Fitting a helical minibinder to lambda head decoration protein D

How can a helix grip a surface made of loops and short strands, where hydrocarbon side chains lie among hydroxyls, charges and backbone amides? A binder has to cover the greasy parts without leaving the polar ones stranded. That is the problem at this site on bacteriophage lambda head decoration protein D.

Target sequence: MSMNLTPEKFSYEPEYLLAGTDIRVTTAIKKAAATLKAGAPVKLDGSGKAAPVAKADGTTGLYGIATEDFKSGEDAVIYLTGEFFADHLALETGVTAASLEVAFRNIGIFLK

Starting binder, 81 residues long: SDEAEMRRLERRFRRKMRKIRKKLREYRRQLKANAGDSEEEKLKRRQYRAILRAYEAVRKNVIAEFQARMQRILQRIRQRQ

Here is the predicted structure of the unmutated complex.
């Protein structure tokens, strides 16, 4: 076996959103105002319905992360708190995990 | 030392697994307690299943990370021999 300057890859590649257990996972149910993809950052609109965060929203109304795919009009289950992998979020065009990090932390969602 | 590192990893792994198993038991019990046909029970089960999926995923990640770190240490030990 050759001595490799870079060790063989023994790391785990996470398959799902959640990154740890130090923060309790909680959820809520909100009516979906639009299609939600699993892992999408979710805002509440003016009627209290869940929609994906778009670039124009900034952090306004940031509420949580969609637990799975939901169609418009469905009751959507949304993660409110927990530790999540930033690179596994389902982000709309122009939205970055970095732009949401502080707002997420303030509501109990910690990106890793 | 490699032995000390392995012992630290084992202790940390056991702590994490204990917390995860406790959460899994808690929410599995809640699913069973809310097994009826009312709309309130159906909504609770949807929430509990999402929470269970999350902790089950963390459990898999913790096991995989522990195995990977232990394999790395064992490989270092073999390379010294």
């Amino acid at each position: 076996m050759s001595m490799n300057l870079t060790p063989e890859k023994f790391s785990y590649e996470p398959e799902y959103l959640l990154a740890g257990t130090d923060i309790r996972v909680t959820t809520a149910i909100k009516k979906a105002a639009a299609t939600l993809k699993a892992g999408a950052p979710v805002k509440l609109d003016g009627s209290g319905k869940a929609a994906p965060v778009a670039k124009a929203d900034g952090t306004t109304g940031l509420y949580g992360i969609a637990t799975e795919d939901f169609k418009s009009g469905e009751d959507a289950v949304i993660y409110l708190t927990g530790e999540f992998f930033a690179d596994h979020l389902a982000l709309e065009t122009g939205v970055t995990a970095a732009s949401l990090e502080v707002a997420f932390r303030n509501i109990g969602i910690f990106l890793k | 030392s490699d032995e000390a590192e392995m012992r630290r990893l084992e202790r940390r792994f056991r702590r994490k697994m204990r917390k995860i198993r406790k959460k899994l038991r808690e929410y599995r019990r809640q699913l069973k307690a809310n097994a009826g046909d009312s709309e309130e029970e159906k909504l609770k089960r949807r929430q509990y299943r999402a929470i269970l999926r999350a902790y089950e995923a963390v459990r898999k990640n913790v096991i995989a990370e522990f195995q990977a770190r232990m394999q790395r240490i064992l490989q270092r030990i073999r390379q010294r021999q």

The binder meets the target with two helices, the second making most of the contacts. All structures and binding verdicts here come from computation, with no experiment behind them. Each round edits the parent, meaning the best design so far, and is judged against it.

What does p.Gln47Asn do? In the second helix, Gln47 hydrogen bonds to the side chain and backbone of target Thr27 and rests against target Ile29.

Prediction: Affinity falls, and the parent stays. The variant has no reliable placement. Asparagine keeps the amide but is one carbon shorter, so it may fail to reach the strand.

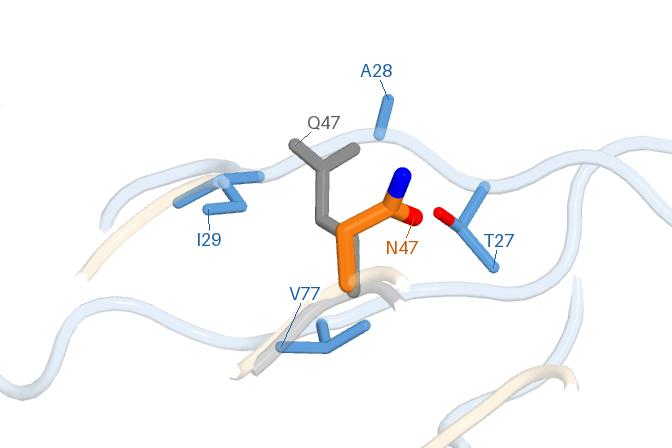
The p.Gln47Asn variant on the parent's pose near target Thr27 and Ile29, with the old side chain gray, the new one orange and the target blue. Each close-up shows one of several predicted models, with close polar atoms joined by dashes; the text goes by what most predictions agree on, which may be fewer bonds.

How about p.Arg46Asn with p.Gln47Lys? Gln47 holds the same strand, while its neighbor Arg46 bonds to the backbone of target Asp75 and leans on target Val77.

Prediction: The effect is strongly negative, and no dependable pose emerges. Asparagine lacks arginine's reach, and lysine cannot accept hydrogen bonds as glutamine does. Either could be responsible.

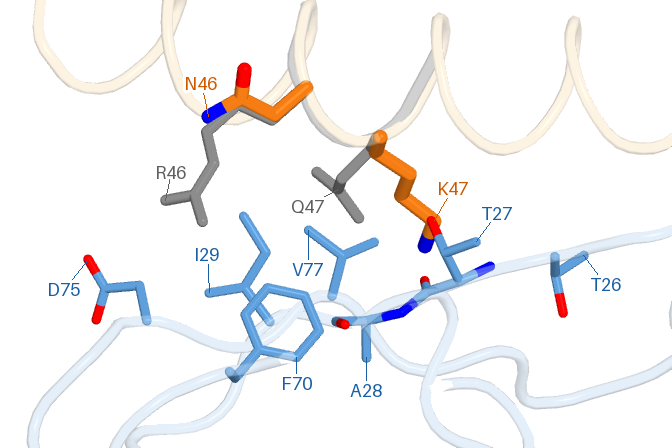
Edits p.Arg46Asn and p.Gln47Lys on the parent's pose, near target Thr27, Ile29, Asp75 and Val77.

What happens with p.Val58Leu? Val58 sits midway along the second helix, against target Leu18, Gly20 and Thr21.

Prediction: Affinity rises sharply, making this the new parent. Leu58 covers target Leu18, Ala19 and Gly20, and binder Tyr55 now reaches Leu18 too. Binder residues 47, 50 and 55 each lose a hydrogen bond involving backbone, so fuller hydrophobic packing seems to outweigh those bonds.

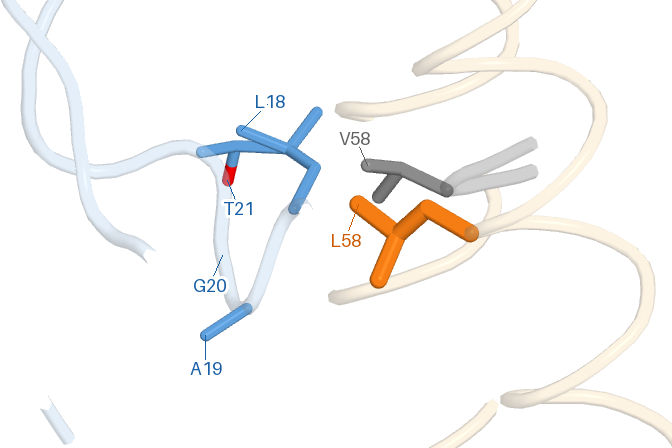
Edit p.Val58Leu beside target Leu18, Ala19, Gly20 and Thr21.

Where do p.Ala50Asn, p.Ile51Ser and p.Asn61Lys lead? Ala50 touches target Thr67, Ile51 lies on target Val25 and Thr27, and Asn61 meets target Tyr16.

Prediction: The variant binds far worse and is dropped. It adopts a different pose in which none of the new residues keeps a stable contact. Making two nonpolar positions polar is a plausible cause, though the lysine may contribute.

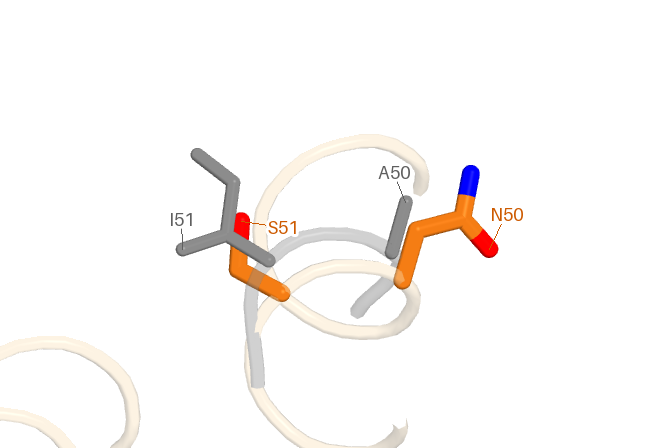
Edits p.Ala50Asn and p.Ile51Ser, with the old binder laid onto the new pose and no target residue near enough to draw.

What comes of p.Ala54Thr, p.Asn61Asp and p.Ala68Val? Ala54 lies against target Leu18 and Tyr79, Asn61 touches target Tyr16, and Ala68 has no lasting partner.

Prediction: The modelled interface improves, and all three edits carry forward. In a shifted pose, Thr54 keeps the alanine's contacts and adds a hydrogen bond to target Tyr79. Asp61 nestles into the target loop, bonding to Tyr12 and to the backbone of Glu15 and Tyr16, while Val68 grazes Tyr12. A carboxylate suits backbone NH groups, which may offset the nearby negative charge of Glu15, but the credit cannot be divided here.

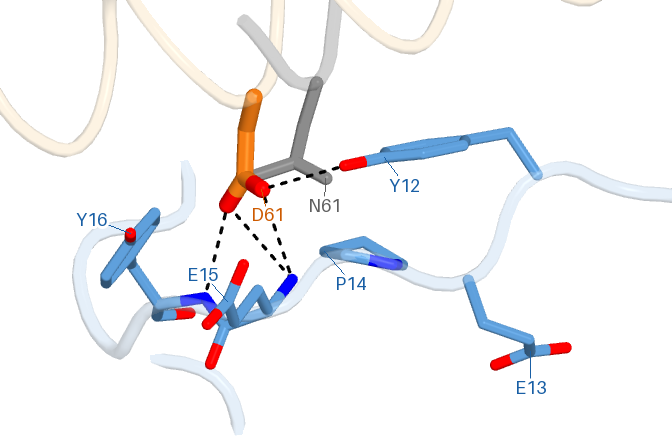
Edit p.Asn61Asp with the target loop from Tyr12 to Tyr16.

What about p.Arg46Tyr? In this parent, Arg46 forms both a salt bridge and a backbone hydrogen bond with target Asp75.

Prediction: Affinity decreases steeply, so arginine stays. The binder shifts, bringing Tyr46 onto target Leu18, Thr21 and Val25, and Asp61 loses its bond to target Tyr12. The arginine probably helps hold the helix in register.

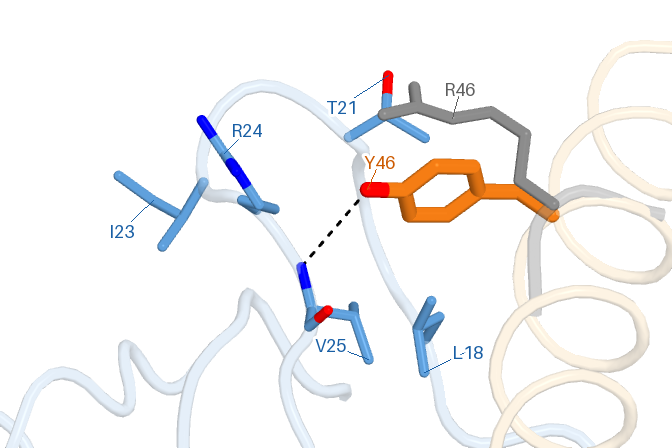
Edit p.Arg46Tyr near target Leu18, Thr21 and Val25, with the old binder laid onto the new pose.

How do p.Lys19Glu, p.Leu58Phe and p.Arg72Lys fare? Lys19, in the first helix, brushes target Thr21 and Asp22. Leu58 covers target Leu18 and Gly20, and Arg72 lies on target Phe10 and bonds to its backbone.

Prediction: Affinity is essentially unchanged, and the parent is kept. Glu19 bonds to target Thr21, and Phe58 adds Thr21 to the leucine's contacts. Lys72 makes only glancing contact, and the Arg46 salt bridge disappears. Gains and losses may cancel.

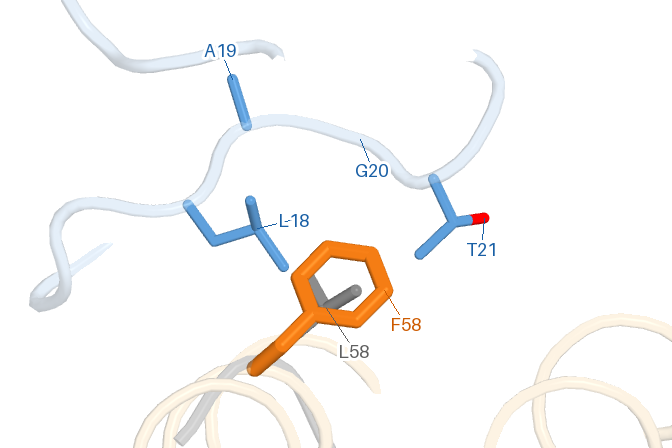
Edit p.Leu58Phe beside target Leu18, Gly20 and Thr21.

What follows from p.Lys23Gly with p.Asp61Asn? Lys23 only skims target Arg24, whereas Asp61 makes several bonds within the target's Tyr12 to Tyr16 loop.

Prediction: The modelled interface deteriorates badly, and neither edit is kept. The pose moves, Gly23 has no steady partner, and Asn61 bonds to the backbone of target Ser11 instead. An amide may be a poor substitute for the carboxylate, although glycine could also loosen the first helix.

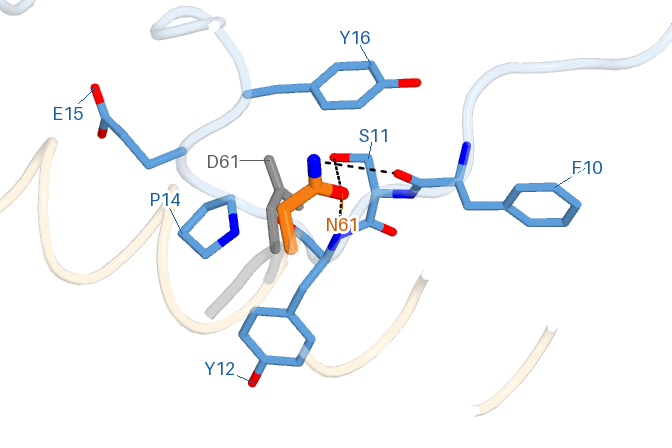
Edit p.Asp61Asn with target Ser11, Tyr12, Glu15 and Tyr16.

What is the effect of p.Glu26Asp with p.Leu58Val? Glu26 forms a salt bridge with target Arg24, and Leu58 sits on target Leu18 and Gly20.

Prediction: It is strongly negative, leaving the parent in place. Asp26 loses the bridge, and Val58 touches only target Thr21. As the binder shifts, Arg46 leaves target Asp75 for Glu68 and Glu74. Both new side chains may be too short, consistent with the earlier comparison of valine and leucine.

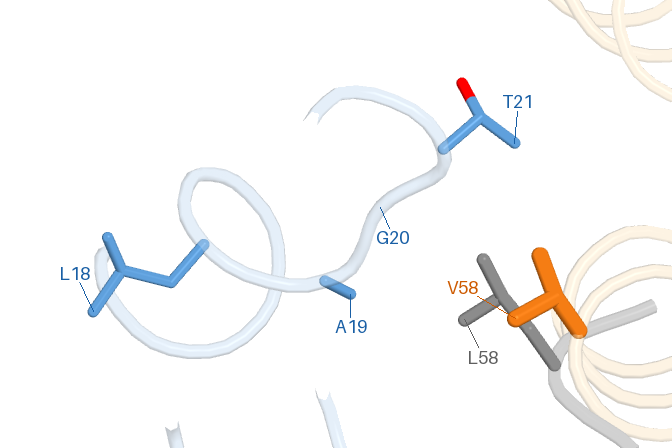
Edit p.Leu58Val beside target Leu18, Gly20 and Thr21.

How does the binder respond to p.Tyr27Trp, p.Asp61Glu and p.Gln75Glu? Tyr27 lightly touches target Arg24 and Val25, Asp61 occupies its loop, and binder Gln75 has no regular contact.

Prediction: It binds much worse, and the set is discarded. In the shifted pose, Trp27 rests on target Arg24, Glu75 remains unengaged, and Glu61 touches target Tyr12 without the aspartate's hydrogen bonds. Length may matter as well as charge at 61, though this round does not isolate it.

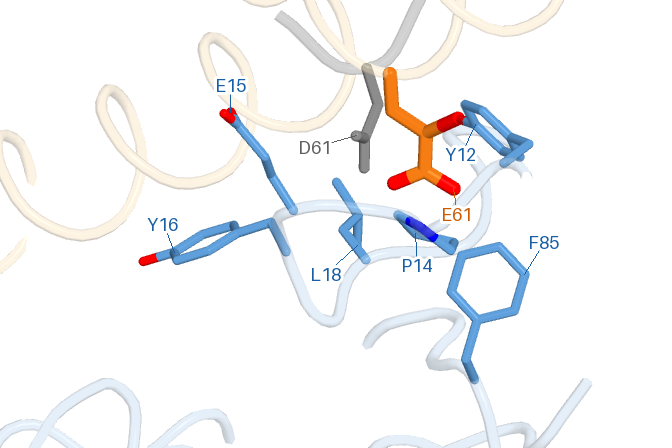
Edit p.Asp61Glu with target Tyr12, Pro14, Glu15 and Tyr16.

What do p.Ile20Leu, p.Arg53His and p.Arg72Trp bring? Ile20 grazes target Thr21, Arg53 pairs with target Glu68, and Arg72 bonds to the backbone of target Phe10.

Prediction: Affinity falls a long way, so the parent stands. Leu20 still grazes Thr21, His53 loses the salt bridge, and Trp72 lies on target Thr6 and Phe10 without the hydrogen bond. Shorter, mostly neutral histidine is a poor stand-in for arginine, making it one suspect among the three.

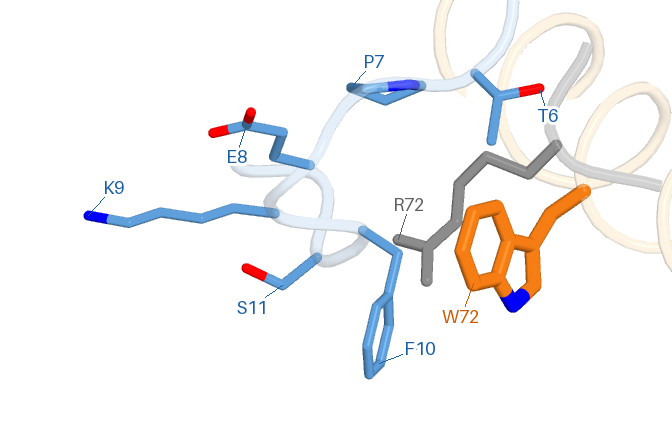
Edit p.Arg72Trp near target Thr6 and Phe10.

And p.Ile20Met alone? Ile20, in the first helix, makes just that light contact with target Thr21.

Prediction: The effect is large and negative, and isoleucine remains. No trustworthy pose is found. So slight a contact does not explain the result; Ile20 might help support the binder's own fold.

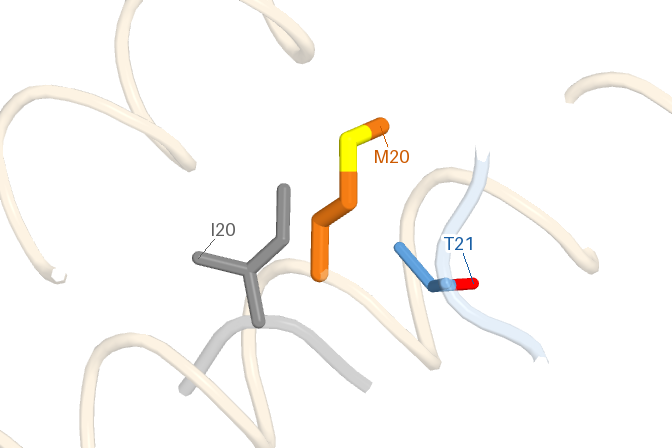
Edit p.Ile20Met beside target Thr21.

What does p.Glu65Asn change? Glu65 rests against target Tyr12, one helical turn beyond Asp61.

Prediction: Affinity holds about level, and the edit is not adopted. Asn65 keeps the contact, and binder Tyr55 gains a bond to the backbone of target Val25. The negative charge at 65 appears dispensable.

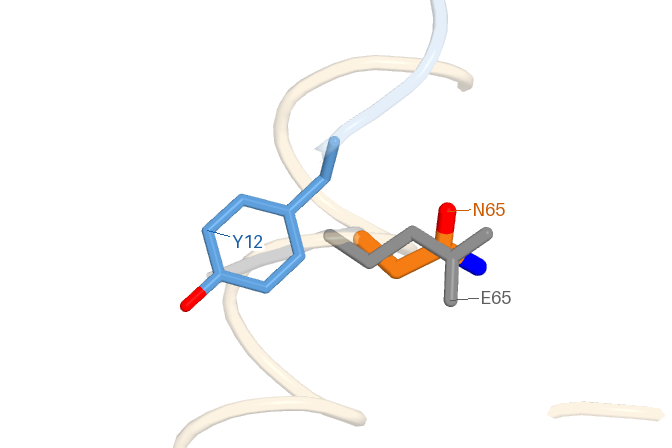
Edit p.Glu65Asn beside target Tyr12.

What results from p.Thr54Val with p.Ala57Leu? Thr54 touches target Leu18 and bonds to target Tyr79, while Ala57 lies against target Tyr16.

Prediction: The variant binds far worse and is set aside. The helix moves, placing Val54 on target Val25, Tyr79 and Phe84, with Leu57 just reaching target Phe85. Binder Tyr55 and Leu58 both lose target Leu18. The missing hydroxyl at 54 or the added bulk at 57 could be the cause.

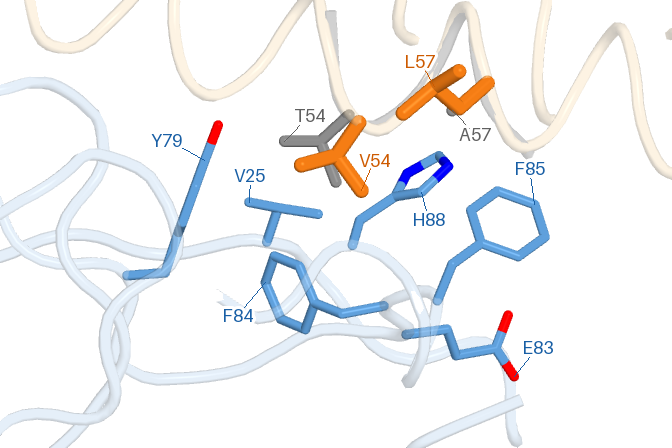
Edits p.Thr54Val and p.Ala57Leu near target Val25, Tyr79, Phe84 and Phe85, with the old binder laid onto the new pose.

What about p.Gln47Met with p.Gln79Lys? Gln47 now bonds to target Thr27 and the backbone of Ala28, and touches Ile29. Binder Gln79 has no consistent partner.

Prediction: Affinity decreases greatly, and both glutamines stay. Met47 covers the same three residues without hydrogen bonding, and Lys79 remains unengaged. Together with the earlier edits at 47, this suggests that the strand needs both glutamine's reach and its amide.

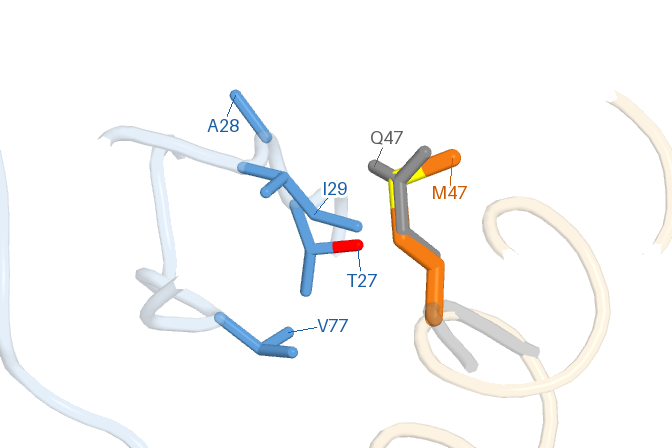
Edit p.Gln47Met against target Thr27, Ala28 and Ile29.

How does p.Glu65Tyr turn out? The parent's Glu65 still sits against target Tyr12.

Prediction: The modelled interface deteriorates severely, so glutamate is retained. The binder finds no convincing pose. Since asparagine is tolerated here, the ring's bulk is a likelier problem than the lost charge.

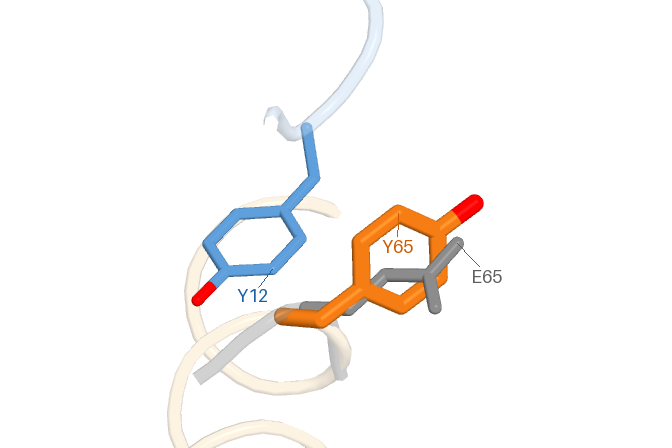
The p.Glu65Tyr variant on the parent's pose beside target Tyr12.

What happens with p.Leu43Gln and p.Ala57Pro? Leu43 lies on target Ile29, and Ala57 on target Tyr16.

Prediction: The effect is heavily negative, with no settled pose, and the parent continues. Proline tends to kink a helix, and glutamine is a less natural partner for isoleucine than leucine is. Their shares of the loss are unknown.

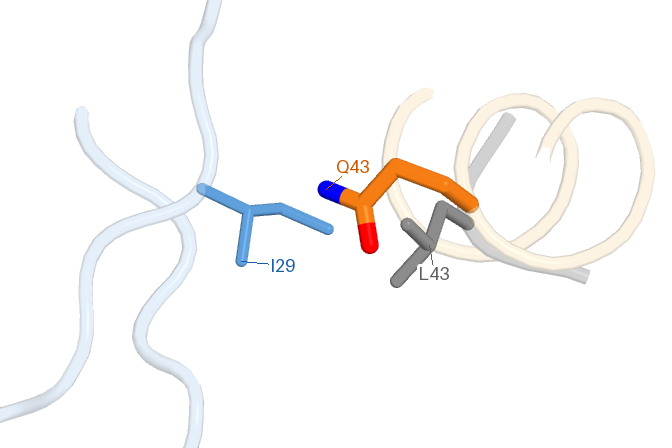
Edit p.Leu43Gln on the parent's pose beside target Ile29.

Where do p.Lys16Arg and p.Lys23Leu take the design? In the first helix, Lys16 has no stable contact and Lys23 skims target Arg24.

Prediction: Affinity increases, and this becomes the parent. Arg16 brushes target Ala19, Leu23 settles on target Thr21, and binder Tyr55 bonds to the backbone of target Val25. Leucine adds nonpolar contact and removes a positive charge near Arg24, which may help, though neither edit is tested alone.

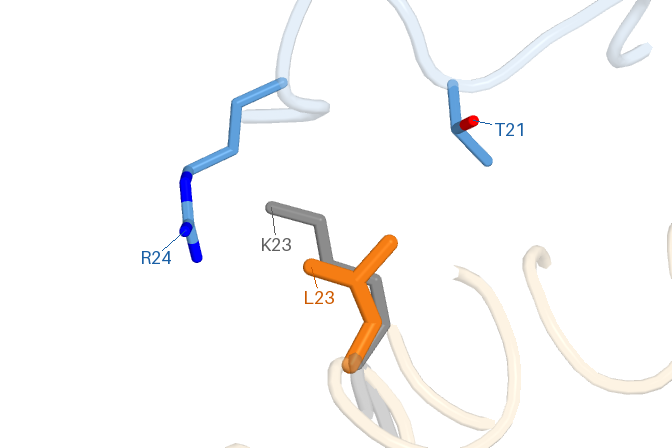
Edit p.Lys23Leu near target Thr21 and Arg24.

What does p.Asp61Gly do? Asp61 bonds to target Tyr12 and the backbone of Glu15 and Tyr16, while sitting near the like charge of Glu15.

Prediction: Affinity falls, and aspartate stays. Gly61 hardly reaches target Tyr16, and binder Lys60 and Ala64 lose their contacts with the loop. The hydrogen bonds appear to be worth more than any relief from repulsion, though glycine's flexibility may add to the cost.

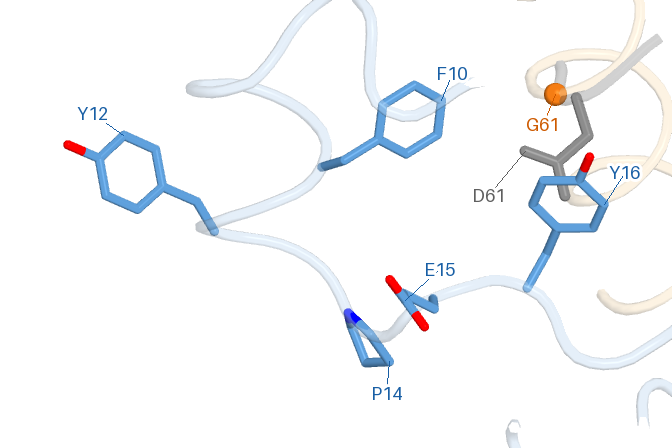
Edit p.Asp61Gly with target Tyr12, Pro14, Glu15 and Tyr16.

The best design overall carries p.Lys16Arg, p.Lys23Leu, p.Ala54Thr, p.Val58Leu, p.Asn61Asp and p.Ala68Val. It is predicted to bind far better than the starting binder, with a confidently modelled interface.

Final sequence: SDEAEMRRLERRFRRRMRKIRKLLREYRRQLKANAGDSEEEKLKRRQYRAILRTYEALRKDVIAEFQVRMQRILQRIRQRQ

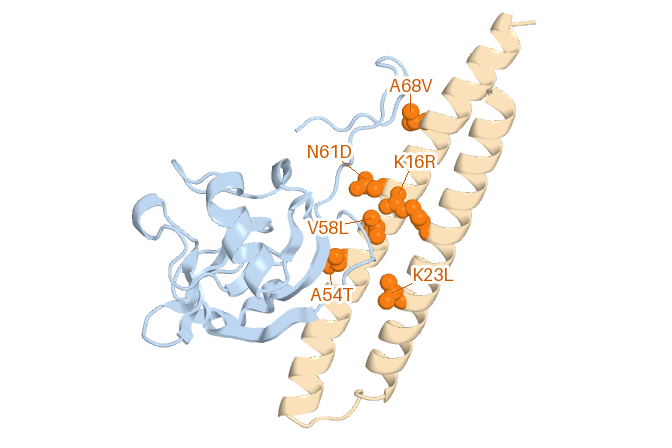
The final complex, with the target pale blue, the binder pale orange and side chains that differ from the start as orange spheres.

For this target, the predictions favor a hydrophobic center with precisely sized polar residues around it. Binder position 58 needs more reach than valine to cover target Leu18 and Gly20: leucine gives the clearest single gain, and phenylalanine appears tolerable. Binder Ile51, Tyr55 and Leu23 extend the cover across target Thr27, Val25 and Thr21, and Leu43 meets target Ile29.

Among polar residues, the models favor binder Asp61 for the target's Tyr12 to Tyr16 loop, Gln47 for target Thr27 and Arg46 for target Asp75. Grouped edits give weaker support to binder Thr54 for target Tyr79, Glu26 for target Arg24 and Arg53 for target Glu68. The predictions argue against shortening these side chains or removing their bonding groups. They also discourage a large ring at binder position 65, methionine at 20 and, less certainly, polar residues at 50 and 51 or leucine or proline at 57.